# Reading a minibinder interface on thioredoxin

The starting design was a 73-residue minibinder that sat against a thioredoxin from Glaciimonas using its first helix and its third strand. Thioredoxins reduce disulfides through a Trp-Cys-Gly-Pro-Cys motif, and the binder lay at the front end of that motif. Every structure and outcome here came from computer prediction, and none was measured in an assay.

Target sequence: MSALPDLKADAVADFTSNTSGFSLIDFWAPWCGPCIAQTPTLDTLSSEFKGQVRMAKVNIDDAAELAQTHGIRGVPTLILFEDGKPVSQKVGLQSKSSLHAWLTDAVSQH

Starting binder sequence: GVKVIPYSKELSDEEARERARRLARRMRKFLSAFGEVEEISVAQKEEELPEGFVDIYWYRDENGDFLVYIRVN

Structure prediction before any mutation:
């Protein structure tokens, strides 16, 4: 079981907007092999960035309209939000080191 | 409609098309938001793939078709 909570499409706005700071949403699908392969990396990063970046995931099978709203053109797509606003994204399978650097750079801007 | 476009460096067109059919069936809930799959056409060269393509990439083209590019192995 992943450490990241599964959000329904209608919960994403509250998740990203009801906190000051950073949130990461993993847009994924069960038919997406690379998405499944990235889950352990995100579980590890969730622990390492606890208190700095809140993380959750959204299954696009149940969220096609939300995926379109965010301009998502493929999975996996990770979108980083700061204070409820999307500020950066990564498309495709990413290494732990790439994601760690990405999140470190984002949070260190304070 | 939906057009599915598999690409592989290693599989024959027939194998790539079959892999694409199986994946499209698994993606049916997602794809149904955009239409029915009307065509599966294997891309022959990497230059036919959209910029930024990694494993799966979709968009609606200027003709109104929903295109889904899929890398298969």
């Amino acid at each position: 079981m992943s450490a990241l909570p599964d959000l329904k499409a209608d919960a994403v706005a509250d998740f990203t907007s009801n906190t000051s700071g950073f949130s990461l949403i993993d847009f994924w699908a069960p038919w997406c092999g690379p998405c499944i392969a990235q889950t352990p990396t995100l579980d590890t990063l969730s622990s390492e960035f606890k208190g700095q970046v809140r993380m959750a995931k959204v299954n696009i099978d149940d969220a096609a309209e939300l995926a379109q709203t965010h301009g998502i053109r493929g999975v996996p797509t990770l979108i980083l939000f700061e204070d409820g606003k999307p500020v950066s994204q990564k498309v495709g399978l990413q290494s732990k080191s790439s994601l760690h650097a990405w999140l470190t750079d984002a949070v260190s801007q304070h | 409609g939906v057009k599915v476009i598999p690409y592989s460096k290693e599989l024959s067109d027939e194998e790539a098309r079959e892999r694409a059919r199986r994946l499209a069936r698994r993606m049916r809930k997602f794809l149904s938001a955009f239409g029915e799959v009307e065509e599966i056409s294997v891309a022959q060269k990497e230059e036919e793939l959209p910029e930024g393509f990694v494993d799966i990439y979709w968009y609606r083209d200027e003709n109104g078709d929903f295109l889904v590019y899929i890398r298969v192995n």

On binder helix 1, Arg26 and Met27 rested on target Trp31, while Lys29 lay against target Asp61 and formed a salt bridge with Asp62. Binder Phe30 touched target Trp31, Ile60 and Ala64, and binder Phe34 met target Ala64 and Gln68.

On strand 3, binder Ile56 also touched target Trp31, and binder Tyr57 and Tyr59 lay against target Arg73, with Tyr57 adding a hydrogen bond. Between them, binder Trp58 nestled among target Trp31, Ile60 and the loop from Ile72 to Val75, hydrogen bonding to that loop's backbone.

Each candidate carried one edit to the running best and was compared with it.

## Contacts with target Arg73 and Trp31

The first candidate carried p.Tyr59Ile, and binding-wise it was predicted to be greatly impaired. Binder Tyr59, on strand 3, had lain against target Arg73, but the variant could not be placed on the target with confidence, so its contacts were unknown. A flat aromatic ring can stack on an arginine in a way that branched isoleucine cannot, which may have mattered here. The starting design remained the running best.

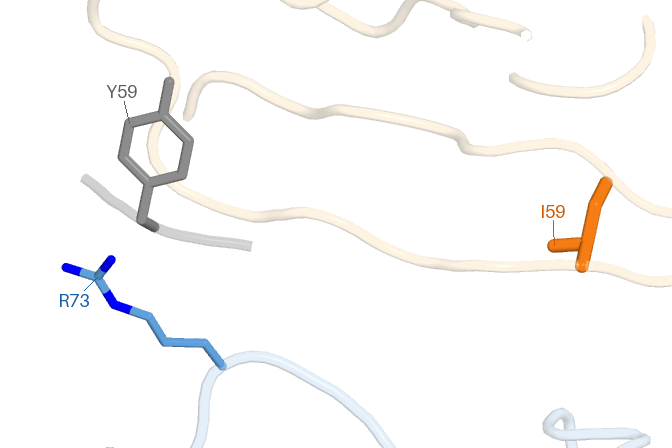
The p.Tyr59Ile variant is laid onto the earlier design's pose near target Arg73, with the old side chain in gray, the new one in orange and target residues in blue. The close-ups each come from a single predicted structure, whose polar contacts are dashed; a bond that most other predictions lack is treated as absent in the text.

For p.Arg26Phe, the predicted binding call was much weaker than the running best. Binder Arg26, on helix 1, had rested on target Trp31, and again the variant had no reliable bound arrangement. Arginine offers a flexible chain and a positive charge that can lie over a tryptophan ring. Phenylalanine is also flat, but it is stiffer and uncharged, and it may have been unable to reproduce that fit. The edit was dropped.

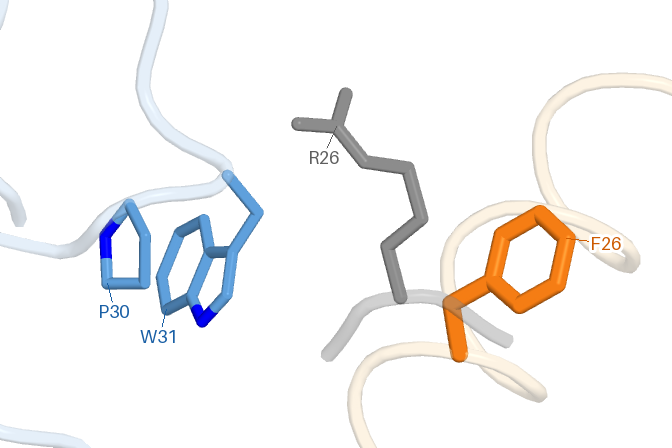
The p.Arg26Phe variant is laid onto the earlier design's pose beside target Pro30 and Trp31.

## Strand 3 and its surroundings

Adding p.Leu67Val to the binder was expected to make binding tighter. Position 67, on binder strand 4, had no lasting contact with the target as either leucine or valine. The gains appeared elsewhere: binder Val54 reached target Val91 and Gly92, and binder Ile56 reached target Cys32. Valine is smaller and well suited to β-strands, so it may have let the sheet settle differently against the target. This candidate became the running best.

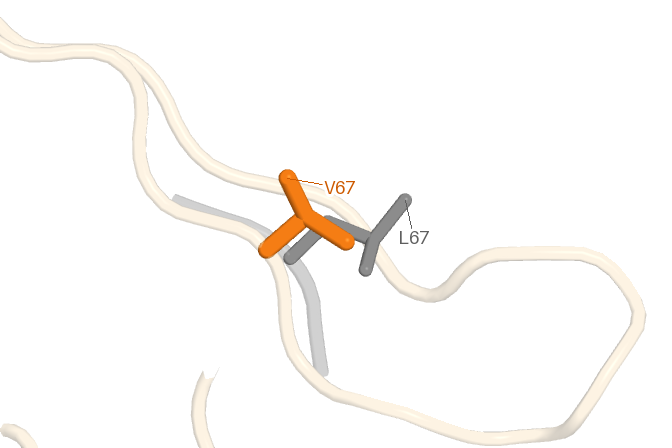
The p.Leu67Val edit is shown with no target residue close enough to be drawn.

With p.Ile56Phe, predicted affinity went up. In the running best, binder Ile56 on strand 3 had touched target Trp31, Cys32 and Val75, and had shared a backbone hydrogen bond with Val75. Phenylalanine kept those packing partners, although the hydrogen bond disappeared and binder Val54 lost touch with target Val91. The broader ring probably covered this nonpolar patch well enough to outweigh the losses. The edit was carried forward alongside Val67.

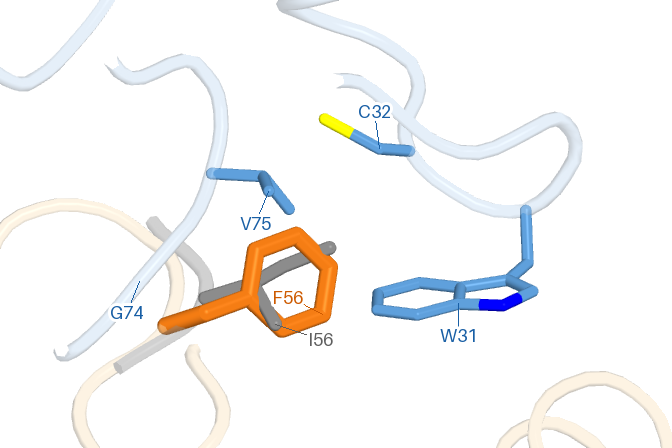
The p.Ile56Phe edit is shown among target Trp31, Cys32, Gly74 and Val75.

The p.Phe56Thr variant, modelled in complex with the target, was seemingly a weaker binder. Threonine formed a hydrogen bond to the backbone of target Val75, but gave up the ring's packing against Trp31, Cys32 and Val75. A small polar side chain apparently could not repay the loss of nonpolar cover. Phe56 stayed in the running best.

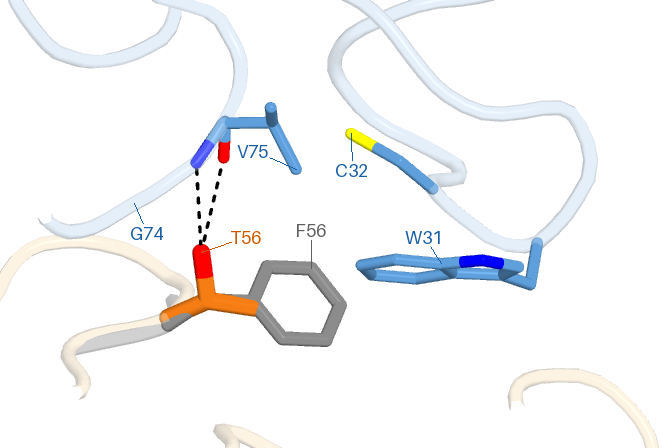
The p.Phe56Thr edit is shown with target Trp31, Cys32, Gly74 and Val75.

The predicted binding outlook for p.Val54His was roughly neutral. Binder Val54, in the loop leading into strand 3, by now had no persistent target contact. Histidine reached target Val91 and Gly92 and hydrogen bonded to the Val91 backbone. These new contacts brought no clear benefit, perhaps because a polar group at the rim of an interface largely trades bonds to water for bonds to protein. Valine was retained.

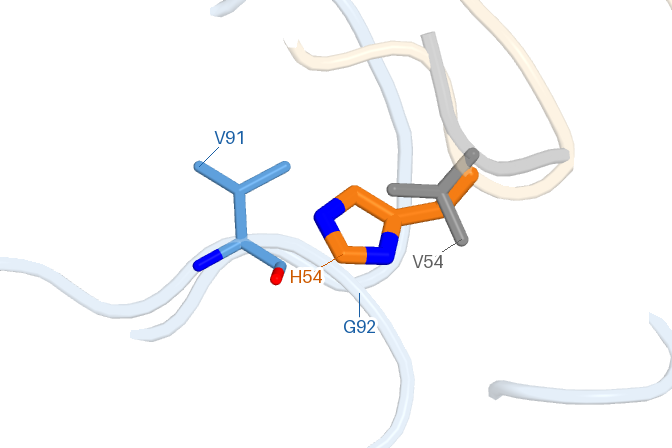
The p.Val54His edit is shown beside target Val91 and Gly92.

Binding-wise, the p.Val2Ile variant was computed to be essentially unchanged. Position 2, on binder strand 1, did not engage the target consistently with either side chain. Both residues are branched, nonpolar and comfortable in a strand, so one extra carbon probably disturbed little. The running best did not change.

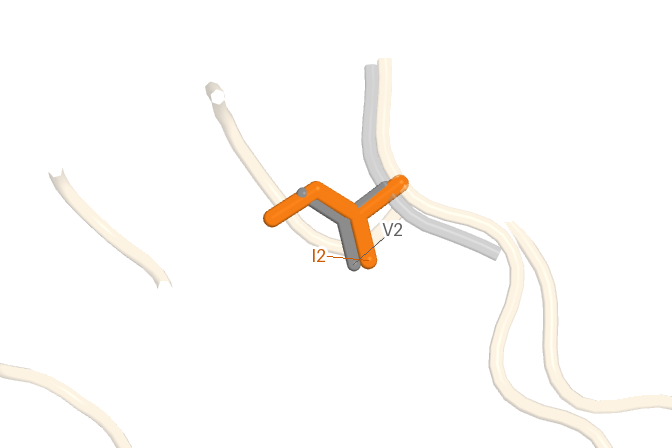
The p.Val2Ile edit is shown with no target residue near enough to appear.

## The target loops and the binder's sheet

The predicted binding call on p.Trp58Ile was far weaker than the running best. Binder Trp58 had fitted among target Trp31, Ile60, Ile72, Arg73, Gly74 and Val75, with hydrogen bonds to the backbone of Ile72 and Arg73. Isoleucine only grazed target Gln68.

The surrounding interface shifted too. Binder Phe34 lost target Gln68, Asp55 lost Pro34, and Phe56 lost Cys32. In exchange, binder Arg26 bonded to the backbone of target Trp31, Phe30 reached Asp61, and Val54 reached Arg73. This suggested that the large indole ring had helped hold the whole binder in position, a job that nonpolar character alone could not do. The edit was not kept.

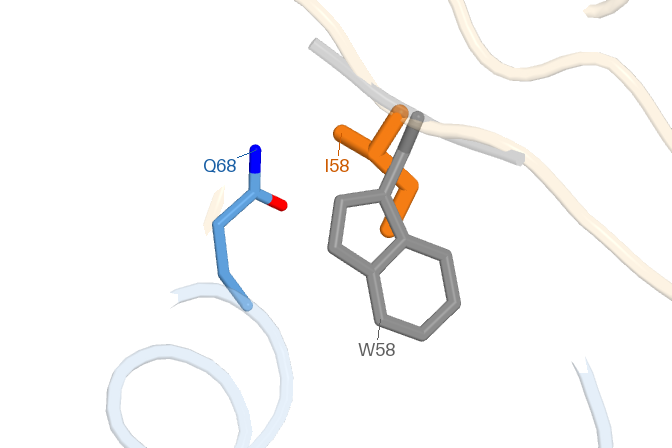
The p.Trp58Ile edit is shown near target Gln68, with the old binder laid onto the new pose.

Putting p.Asp55Leu into the binder was expected to make binding much weaker. Binder Asp55, in the loop just before strand 3, had touched target Pro34, and leucine did the same, so the contacts did not explain the drop. Aspartate often supports turns through its short, charged side chain, and leucine may have removed such support. Asp55 was retained.

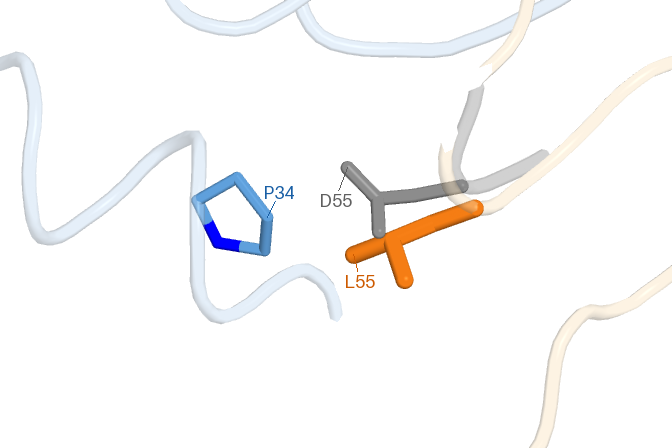
The p.Asp55Leu edit is shown next to target Pro34.

For p.Pro6Ala, predicted affinity rose. Neither proline nor alanine at this site on binder strand 1 kept up a contact with the target, and the contacts offered no explanation. Alanine restores a backbone NH and relaxes proline's restricted geometry, so an effect through the binder's own fold was plausible. The running best now carried Ala6, Phe56 and Val67.

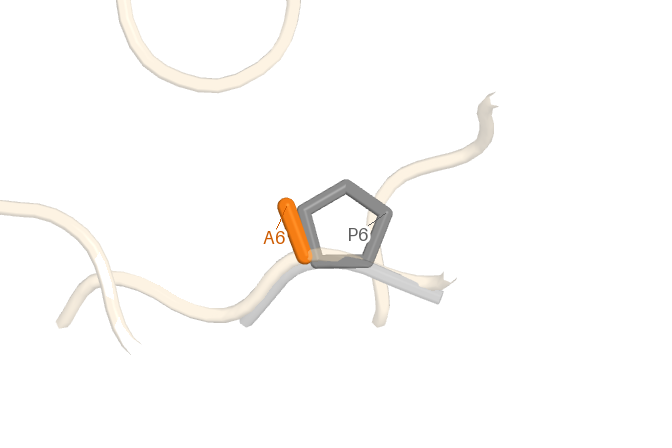
The p.Pro6Ala edit is shown with no target residue within drawing range.

Modelled with the target, the p.Phe56Ser variant appeared to be a weaker binder. Like threonine, serine hydrogen bonded to the backbone of target Val75 while abandoning the packing on Trp31, Cys32 and Val75. Binder Ile70 came into contact with target Trp31, but this evidently did not compensate. Together, the edits at position 56 suggested that nonpolar bulk counted for more than a hydrogen bond. The running best kept Phe56.

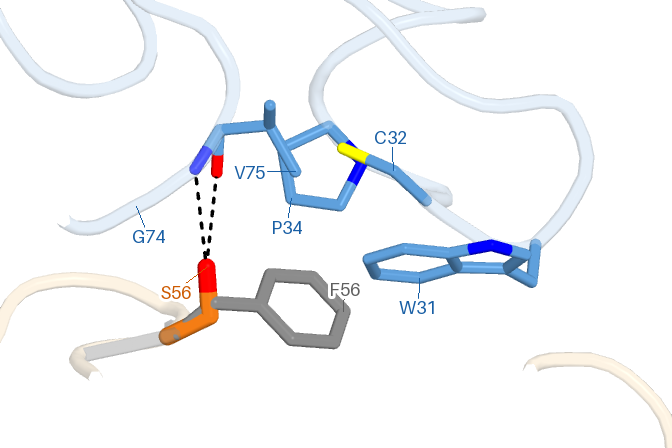
The p.Phe56Ser edit is shown with target Trp31, Cys32, Pro34, Gly74 and Val75.

## Helix 1 and the neighbouring strand

The computed binding outlook for p.Leu23Gly was negative. Binder Leu23, on helix 1, had only brushed target Trp31, and glycine made no stable contact. So light a touch may not have been the whole explanation. Glycine also tends to destabilize helices, and it may have loosened the one presenting Arg26, Met27 and Phe30 to the target. Leucine stayed.

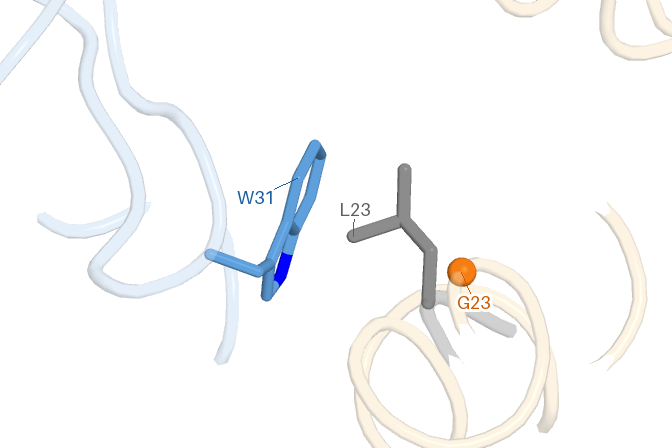
The p.Leu23Gly edit is shown near target Trp31.

Binding-wise, the p.Trp58Glu variant was predicted to be severely impaired. In the running best, binder Trp58 still sat against target Ile60 and the Ile72 to Val75 loop, with its hydrogen bonds intact. Glutamate gave up that arrangement, touching target Gln68 and forming a salt bridge with Arg73 instead.

Binder Val54 moved onto target Arg73 and Gly74, and binder Asp55 made a backbone hydrogen bond with Arg73, as though the strand had slid along the target. As with isoleucine, binder Phe34 lost target Gln68, Asp55 lost Pro34, and Phe56 lost Cys32. A favorable charge pair seemed a poor substitute for a ring that filled the site, and the edit was discarded.

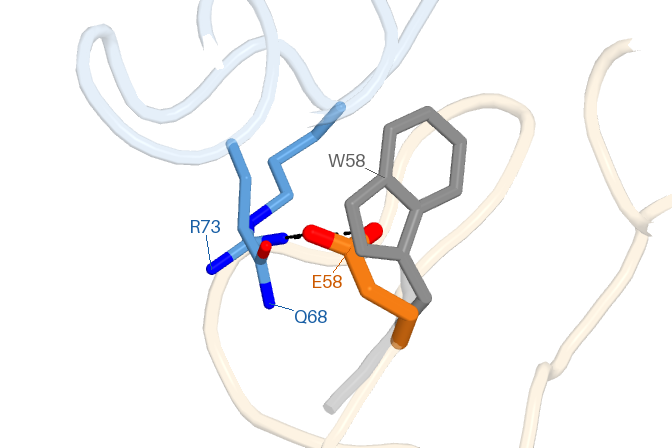
The p.Trp58Glu edit is shown with target Gln68 and Arg73, with the old binder laid onto the new pose.

For p.Phe30Val, the predicted call was binding greatly weakened relative to the running best. From helix 1, binder Phe30 had spanned target Trp31, Ile60 and Ala64, whereas valine reached only Ile60. Binder Phe34 also lost its contact with target Ala64. Valine was probably too short to bridge this surface, and its branching is less welcome in a helix. Phe30 was retained.

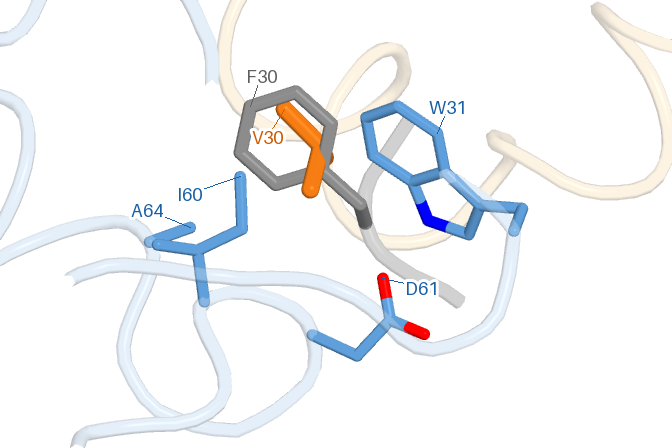
The p.Phe30Val edit is shown among target Trp31, Ile60, Asp61 and Ala64.

Introducing p.Asp55Gln was expected to make binding weaker. Glutamine in this binder loop kept the contact with target Pro34, so once more the contacts did not account for the result. The penalty was smaller than with leucine, which hinted that polarity helped, while aspartate's charge or shorter reach supplied something further. The edit was not carried forward.

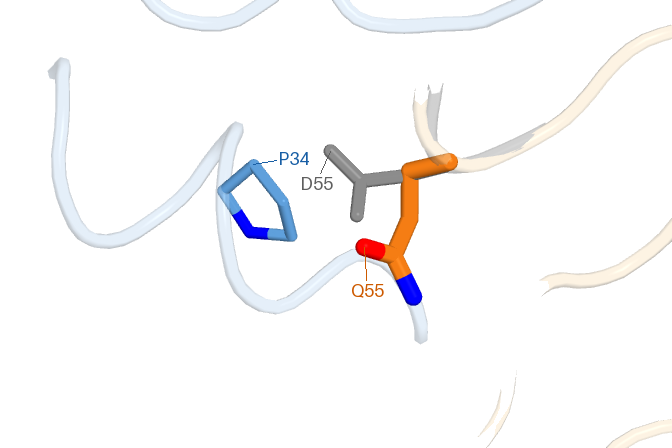
The p.Asp55Gln edit is shown beside target Pro34.

With p.Trp58Tyr, predicted affinity fell sharply. Tyrosine touched target Gln68 and Ile72 and hydrogen bonded to the backbone of both, but lost tryptophan's packing on Ile60, Arg73, Gly74 and Val75, along with the backbone bond to Arg73. Binder Phe56 exchanged target Cys32 for Gly74, and binder Phe30 gained target Asp61. Even an aromatic hydrogen-bond donor did not suffice, suggesting that the site depended on the size and shape of the indole. Trp58 stayed.

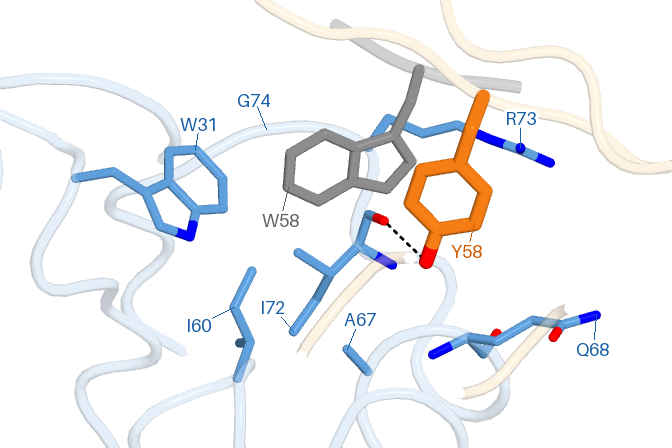
The p.Trp58Tyr edit is shown with target Trp31, Ile60, Ala67, Gln68, Ile72, Arg73 and Gly74.

The p.Phe34Leu variant, modelled on the target, was seemingly a weaker binder. Binder Phe34, a turn along helix 1 from Phe30, had lain against target Ala64 and Gln68. Leucine held neither contact. Although nonpolar and well suited to a helix, it probably lacked the reach and flat face of the ring. The running best was unchanged.

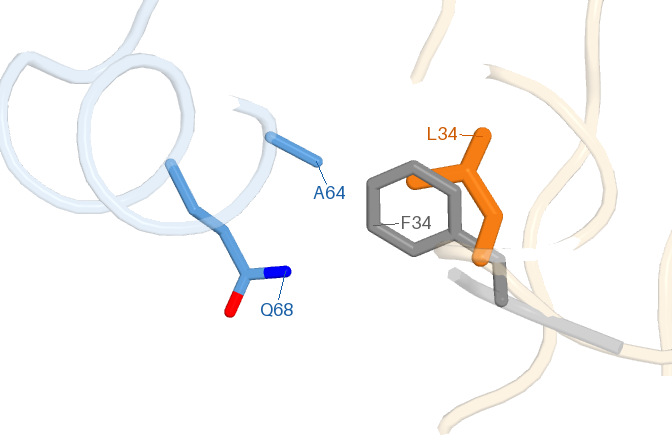
The p.Phe34Leu edit is shown near target Ala64 and Gln68.

## What this target wants from a binder

The best design overall combined p.Leu67Val, p.Ile56Phe and p.Pro6Ala. It was predicted to bind far better than the starting design, and its interface was modelled with confidence.

Final binder sequence: GVKVIAYSKELSDEEARERARRLARRMRKFLSAFGEVEEISVAQKEEELPEGFVDFYWYRDENGDFVVYIRVN

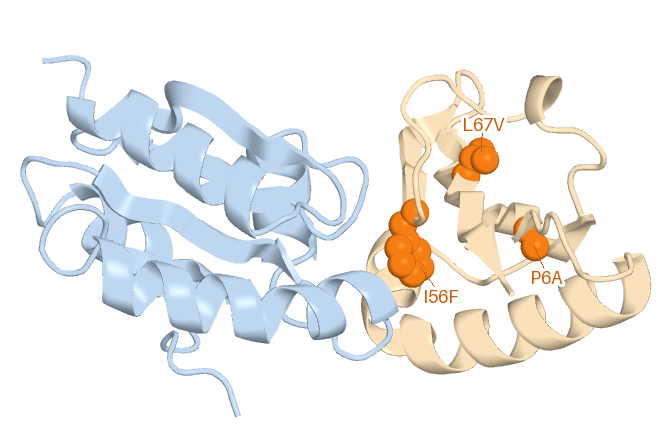
The whole final complex is shown with the target in pale blue, the binder in pale orange and the side chains that differ from the start as orange spheres.

The predictions favored aromatic cover for the largely nonpolar surface around target Trp31, Ile60 and Val75. On strand 3, they called for tryptophan at binder position 58, set against the target's Ile72 to Val75 loop, and phenylalanine at 56, covering target Trp31, Cys32 and Val75. On helix 1, they favored phenylalanine at 30, bridging target Trp31, Ile60 and Ala64, and at 34, facing target Ala64 and Gln68.

Around these rings, the predictions favored keeping binder Arg26, which ended up on target Trp31 and bonded to the Pro30 backbone, and Asp55 beside target Pro34. Binder Tyr59 and Leu23 were also preferred to their replacements, although neither was among the final design's main contacts. Binder Met27, Lys29 and Tyr57 remained at the interface but were never varied. Away from the target, Val67 and Ala6 were favored, presumably through the binder's own structure.

The predictions argued against shrinking the interface rings, placing glycine at position 23, or replacing the loop aspartate with a longer, uncharged residue. They also argued against trading broad packing for a hydrogen bond or salt bridge: wherever a candidate made that exchange, its predicted binding weakened.